# Side chains at a nanobody interface

The target is the methylated-DNA-[protein]-cysteine S-methyltransferase DNA binding domain-containing protein from Agromyces.

Target sequence: MPQQHAEGFVEAVLVVVADIPPGQVATYGDVAALLGSRGARAVGQVMARSGGDVPWWRVVRAGGRPPAGHAERARQHYLDEGTPLRPASDDDGYRIDLAACRWRA

Starting nanobody, numbered sequentially along its chain: EVQLVESGGGLVKPGGSLRLSCAASGFTFSPYYMAWFRQAPGKEREFVSAISRRGYTSYARSVKGRFTISRDNAKNSLYLQMNSLRAEDTAVYYCAATLRSGYLNEIEYYDYWGQGTLVTVSS

The two are predicted to dock like this:
Amino acid sequence: MPQQHAEGFVEAVLVVVADIPPGQVATYGDVAALLGSRGARAVGQVMARSGGDVPWWRVVRAGGRPPAGHAERARQHYLDEGTPLRPASDDDGYRIDLAACRWRA
Amino acid sequence: EVQLVESGGGLVKPGGSLRLSCAASGFTFSPYYMAWFRQAPGKEREFVSAISRRGYTSYARSVKGRFTISRDNAKNSLYLQMNSLRAEDTAVYYCAATLRSGYLNEIEYYDYWGQGTLVTVSS
Repeated sequence: MPQQHAEGFVEAVLVVVADIPPGQVATYGDVAALLGSRGARAVGQVMARSGGDVPWWRVVRAGGRPPAGHAERARQHYLDEGTPLRPASDDDGYRIDLAACRWRA
Repeated sequence: EVQLVESGGGLVKPGGSLRLSCAASGFTFSPYYMAWFRQAPGKEREFVSAISRRGYTSYARSVKGRFTISRDNAKNSLYLQMNSLRAEDTAVYYCAATLRSGYLNEIEYYDYWGQGTLVTVSS
């Protein structure tokens, strides 16, 4: 795969994220590993810039932390989809239970 | 045996419309990523459009806004609605399928191919 432009990677990330089923999640690292290139930070940049029309809440930080700055918005999506959550004492207030719902693409 | 069979090609005037179909058999259709590619005489086969197993669509820049990809999992079928056709859309159109997510615009991703259907856009 030639490294032609960032547009190819952006679209590839969006394709992967669009297919994460309701009630399941992947980490930014999981998405990066599936694509076989760039790391979790590059996936995060794509999600921040271009992720508005895909199920962005299904991509989570390590340890099951909801997307940075969006824990409140994401929580309603998880409740609607039956995504398993557990309480947490940090600023986010909860974690996604990765062991129960980590997507096996 | 896996088969992808395209239909709906034909001769149409510029500005006209055609709807292509691809009937799939010999495999479970719904988990597949599906795509249309095309090949004009003397040119390389090029990406037209793709649709993910859950309905996310992508398009080559040259067709975006004019073509619409869709799928019907109950009928094991893929479609391409082509509007505002131009002479440069003249090509053999191929249906393709893969289980791989990611770079759906890349020809090497696809494991199964149809034999193609000819679209000719001419005055």

Every structure and binding outcome here comes from computation rather than experiment.

## CDR3 and the target's helical face

The first mutant changes G to I at position 102 of the binder, where glycine grazes target A12, V15, V16 and L35. In the prediction, this appears to impair binding severely. No reliable complex emerges, probably because the loop lies too close to the target to admit a branched side chain.

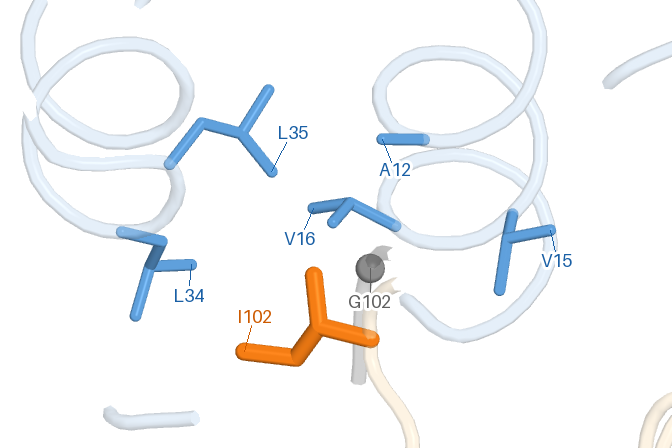
G to I at position 102, with the old residue gray, the new one orange and target A12, V15, V16, L34 and L35 blue. Each close-up shows one of several predicted models, with close polar atoms joined by dashes; the text counts only contacts that most of the models share.

The next mutant changes G to S at position 102, beside the same nonpolar patch. The predicted verdict is a much poorer binder. Its placement on the target is uncertain, suggesting that even a small side chain crowds this spot.

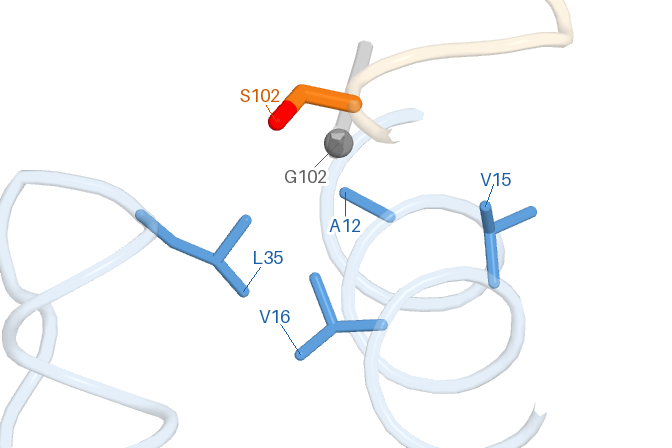
G to S at position 102, with target A12, V15, V16 and L35.

Y to G at position 103 removes a ring that rests against target G8, F9, A12 and L35. The computed binding call is a large loss. No dependable binding mode remains, plausibly because glycine leaves that surface uncovered and loosens the loop.

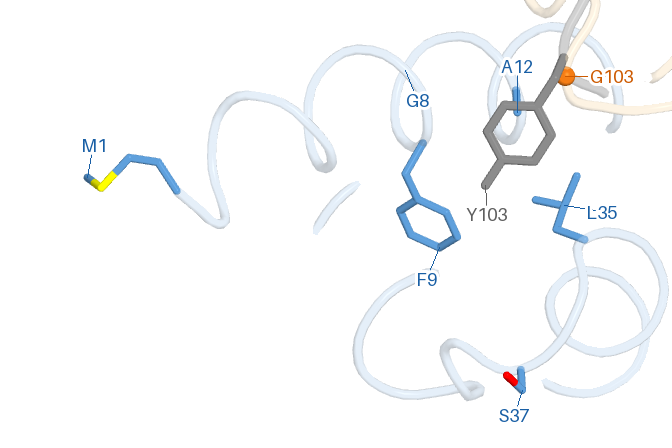
Y to G at position 103, with target G8, F9, A12 and L35.

## Around target D19 and the interface rim

R to M at position 53 replaces a CDR2 arginine that only brushes target D19. Predicted binding is essentially unchanged, so the starting design remains the current lead. Methionine brushes D19 too, which suggests that the charge contributes little in this design.

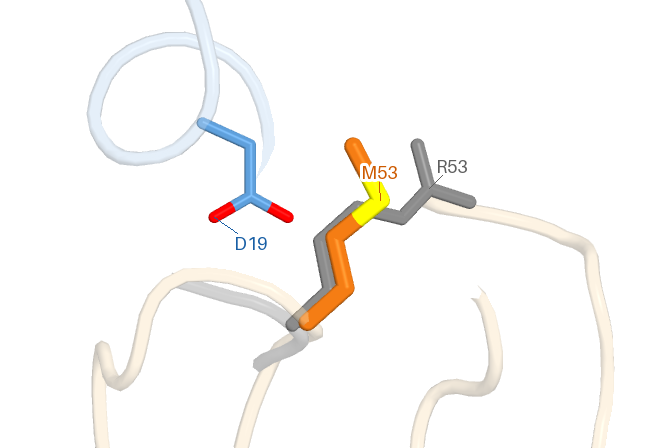
R to M at position 53, with target D19.

E to D at position 106 shortens a CDR3 side chain with no lasting target contact. This appears to have little effect on modelled binding and is not kept. Aspartate also makes no steady contact, so the length of this acid probably matters little.

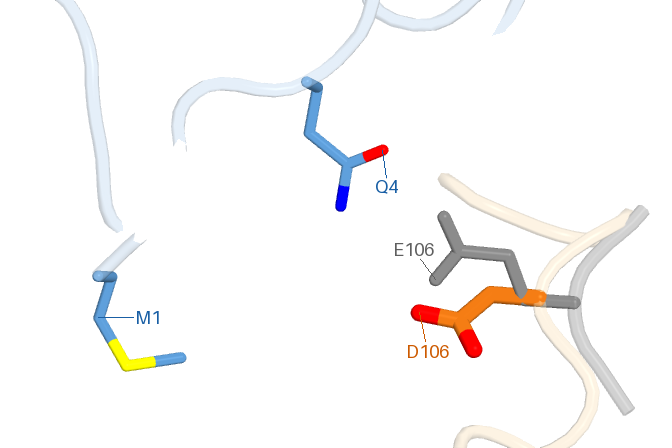
E to D at position 106, with target M1 and Q4.

S to K at position 52 replaces a CDR2 serine that hydrogen-bonds to target D19. The computed verdict is a badly impaired binder. The nanobody can no longer be placed with confidence. Lysine could in principle pair with aspartate, but it is probably too long for a site that a short hydroxyl already bridges.

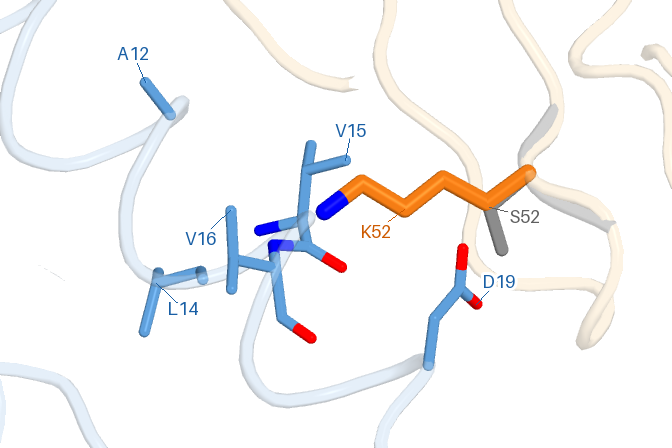
S to K at position 52, laid onto the current lead's pose, with target L14, V15 and D19.

P to S at position 31 alters a CDR1 residue with no persistent target contact. The predicted binding call is a gain, and this mutant becomes the current lead. Serine makes no steady contact either, but binder R53 gains a salt bridge to target D19, and binder Y56 now meets target L14. Releasing proline's backbone constraint may let the neighbouring loop settle differently.

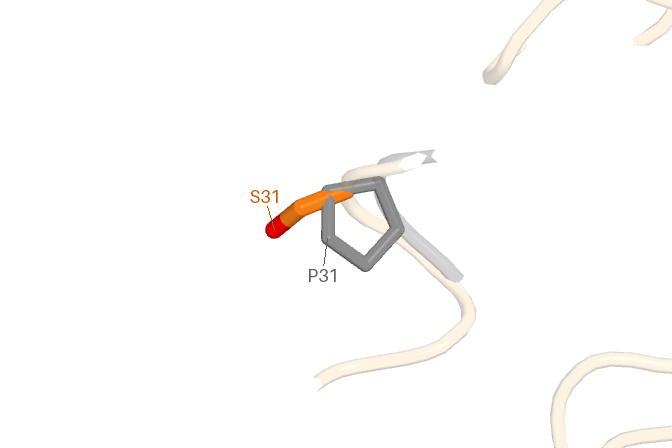
P to S at position 31, with no target residue near enough to draw.

## CDR3 beside target V15

L to F at position 104 enlarges a side chain that leans on target V15. Computed binding decreases sharply. No convincing complex forms, perhaps because the broad, rigid ring cannot fit where leucine does.

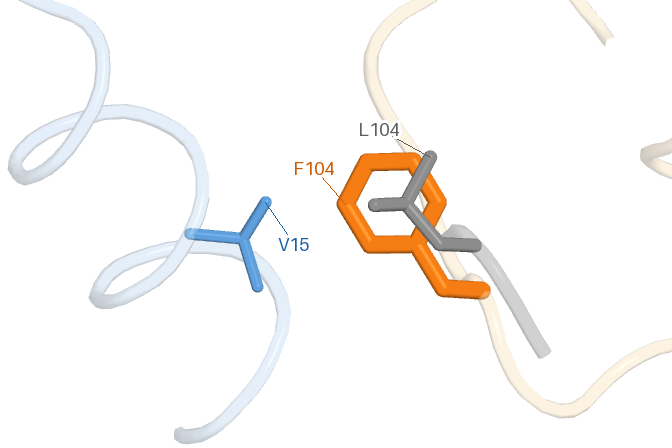
L to F at position 104, with target V15.

G to Y at position 102 puts a ring where glycine skims target A12, V15, V16 and L35. This appears to weaken predicted binding greatly. The model finds no trustworthy arrangement, consistent with a lack of room between loop and target.

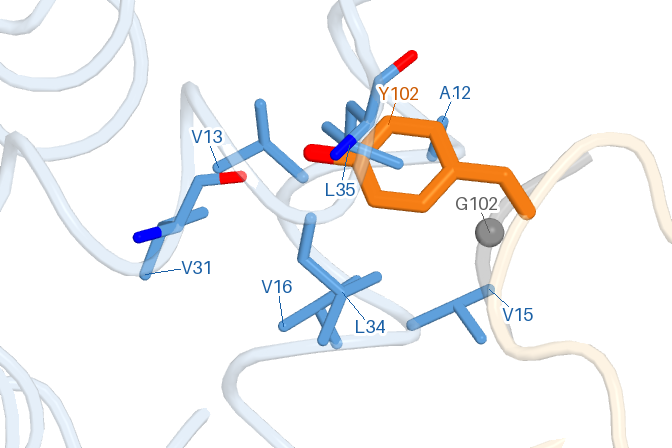
G to Y at position 102, overlaid on the current lead's pose, with target A12, V15, V16 and L35.

## CDR2 along the helix from target E11 to D19

S to N at position 58 changes a binder serine that sits against target E11. The modelled verdict is a far weaker binder. Asparagine hardly reaches E11, and binder Y56 also stops packing against that glutamate. The polar amide may fit poorly here, though these contact changes alone do not explain so large a drop.

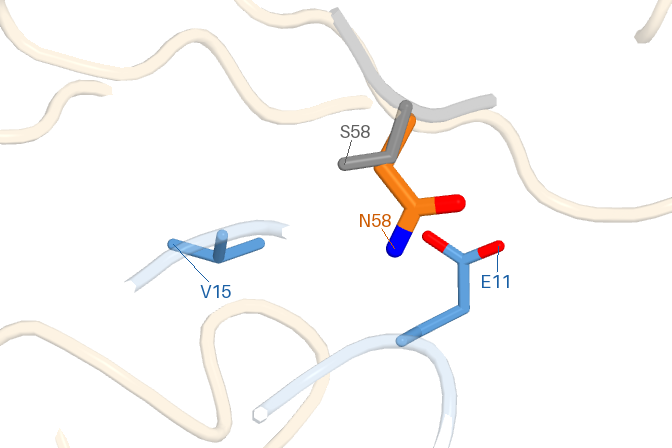
S to N at position 58, with target E11 and V15.

Y to K at position 56 replaces a tyrosine that hydrogen-bonds to target E11 and lies across target E11, L14, V15, A18 and V54. The predicted call is a heavy loss. No reliable pose remains, and a flexible, charged chain is probably a poor substitute for a ring on this largely nonpolar surface.

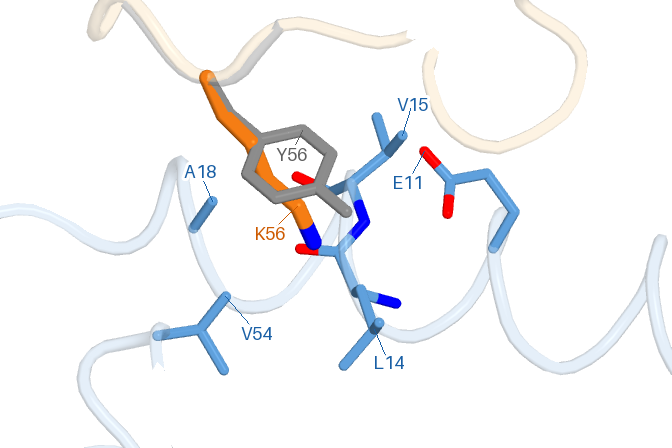
Y to K at position 56, laid onto the current lead's pose, with target E11, L14, V15, A18 and V54.

S to Y at position 52 exchanges the small hydrogen-bond partner of target D19 for an aromatic one. Modelled binding falls steeply. The complex becomes uncertain, as with lysine. Tyrosine keeps a hydroxyl but carries it much farther from the backbone, so size is the likely problem.

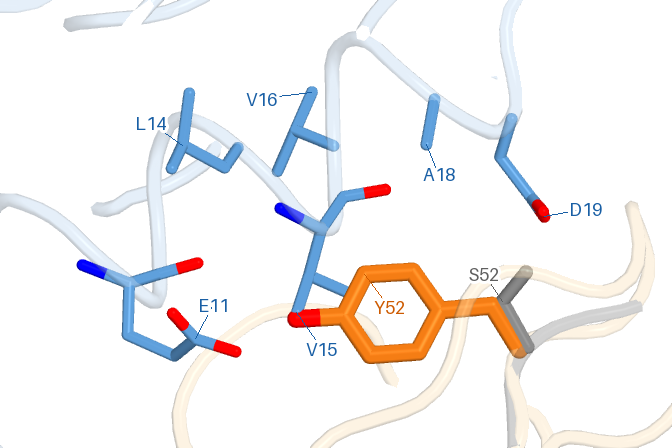
S to Y at position 52, overlaid on the current lead's pose, with target L14, V15, A18 and D19.

## The patch around target A12 and L35

Y to R at position 103 puts a charge where the ring covers target G8, F9, A12 and L35. This appears to impair computed binding severely. No settled binding mode is found. Taken with the glycine result, this suggests that the patch needs a broad nonpolar face, which length alone cannot supply.

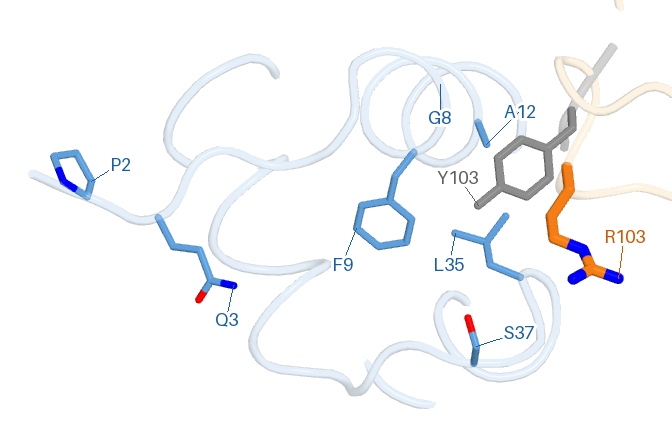
Y to R at position 103, with target G8, F9, A12 and L35.

G to S at position 102 returns, now alongside binder S31, at the glycine that lightly touches target A12, V15, V16 and L35. The predicted verdict is again a much poorer binder. Its placement stays uncertain, so the CDR1 substitution apparently makes no extra room here.

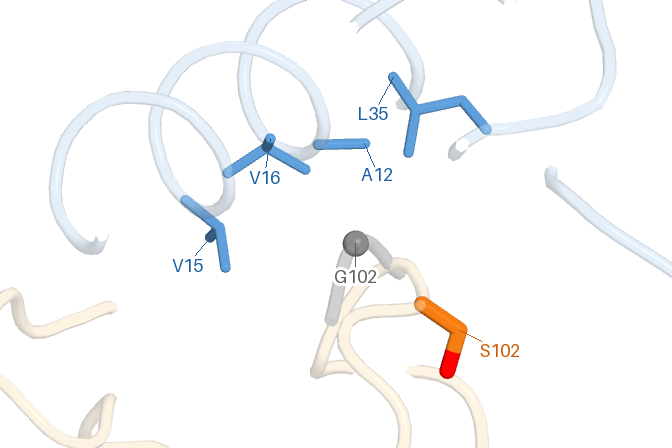
G to S at position 102, laid onto the current lead's pose, with target A12, V15, V16 and L35.

G to A at position 102 adds just a methyl group beside those same target residues. The computed call is a large loss. Even alanine yields no credible complex. Either the gap admits no side chain, or the loop needs a backbone conformation that only glycine adopts easily.

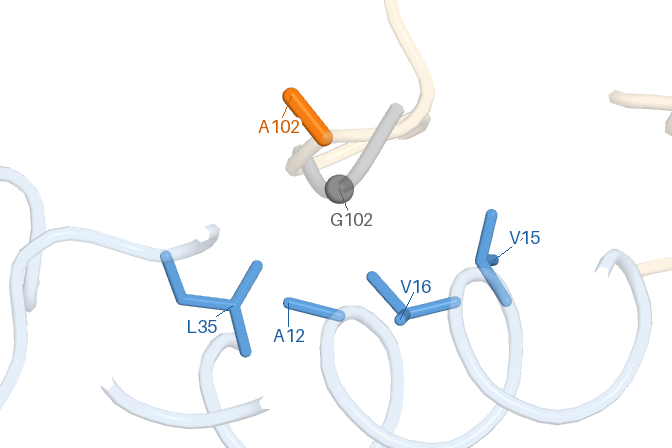
G to A at position 102, with target A12, V15, V16 and L35.

## CDR2 and CDR3 around target E11 and V15

S to I at position 58 makes the binder residue resting on target E11 larger and nonpolar. Predicted binding increases, and this mutant, which retains S31, becomes the current lead. Isoleucine keeps the contact with E11, while binder Y56 loses both its hydrogen bond and its packing there. Isoleucine may cover the glutamate's methylene groups well enough to compensate, a reminder that charged residues offer nonpolar surface too.

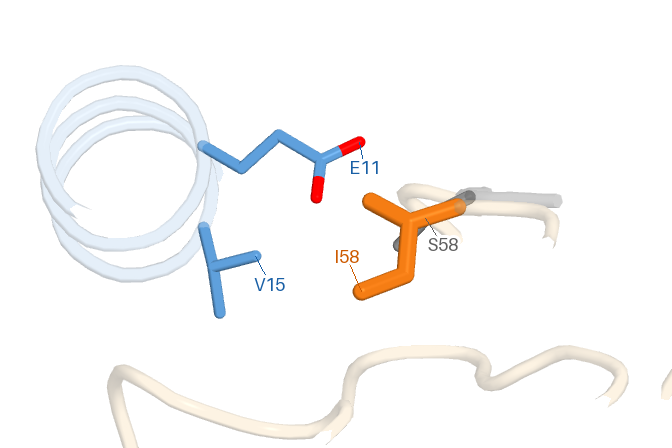
S to I at position 58, with target E11 and V15.

L to I at position 104 moves the branch point of the side chain lying against target V15. This appears to leave modelled binding about the same, and the current lead keeps leucine. Isoleucine preserves the V15 contact, suggesting that the site accepts aliphatic residues of this size more readily than phenylalanine.

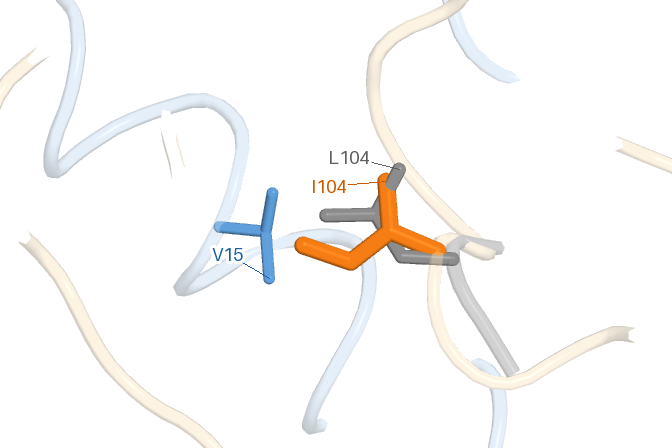
L to I at position 104, with target V15.

S to W at position 101 replaces a serine in faint contact with target V15, V16 and L34. The computed verdict is a greatly impaired binder. Tryptophan presses against target V16, D19, L34, W103 and A105, and binder Y33 gains contact with target V15, but binder Y103 loses its packing on target L35. The bulky ring may shift CDR3 or crowd D19, so added contact need not mean a better fit.

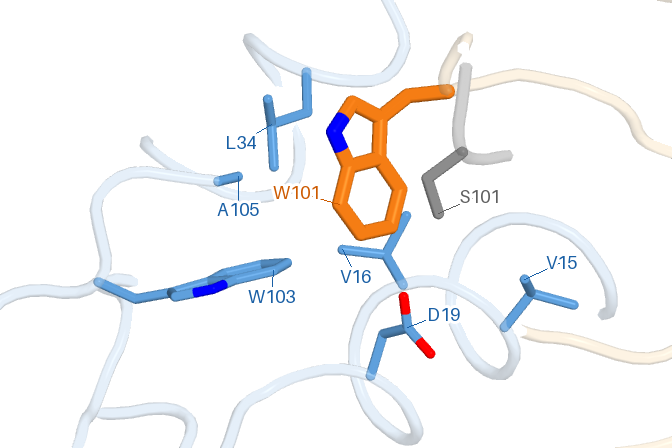
S to W at position 101, with target V15, V16, D19, L34, W103 and A105.

N to R at position 105 lengthens a CDR3 residue that has no stable target contact. The predicted binding call is a gain, and the substitution joins the current lead. Arginine lies against target E11 and forms a salt bridge with it, while binder R54 picks up contact with target P21. Its reach and positive charge probably let it engage an acid that asparagine cannot.

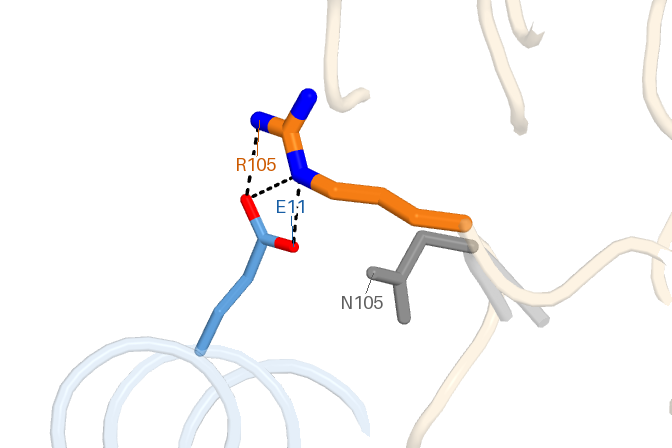
N to R at position 105, with target E11.

## The interface as a whole

The best design combines P to S at position 31, S to I at position 58 and N to R at position 105. Its predicted binding ranks far above that of the start, and its interface is modelled with confidence.

Final sequence: EVQLVESGGGLVKPGGSLRLSCAASGFTFSSYYMAWFRQAPGKEREFVSAISRRGYTIYARSVKGRFTISRDNAKNSLYLQMNSLRAEDTAVYYCAATLRSGYLREIEYYDYWGQGTLVTVSS

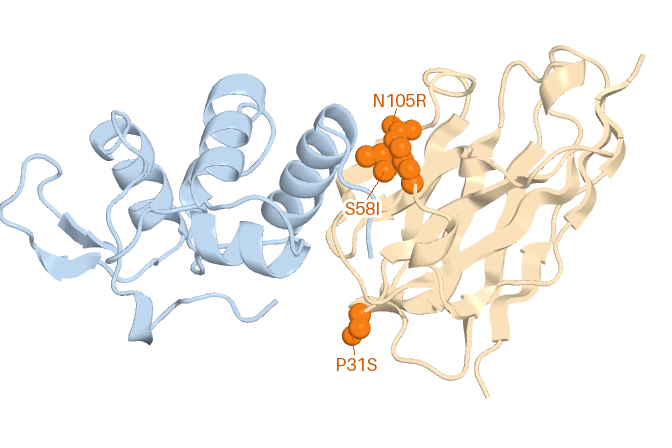
The whole final complex, with the target pale blue, the binder pale orange and the side chains that differ from the start as orange spheres.

The predictions favor a binder that engages two target acids, D19 and E11, and covers the nonpolar surface between and beside them. Target D19 takes hydrogen bonds from binder Y33 and S52, backbone hydrogen bonds with binder R53 and R54, and a salt bridge from R53. Position 52 does best as a small hydrogen-bonding residue. At target E11, the favored partners are a branched nonpolar side chain at binder position 58 and a long, positive one at 105.

For the nonpolar surface, the predictions favor tyrosine at binder position 56, over target L14, V15, A18 and V54, and at binder position 103, over target G8, F9, A12 and L35 and out to P2 and Q4. They also favor glycine at binder position 102, leucine or isoleucine at 104, and serine over proline at 31, whose effect seems indirect.

The binder substitutions they disfavor are any tested side chain at 102, bulky residues at 52 or 101, phenylalanine at 104, asparagine at 58, and removal of the ring at 56 or 103.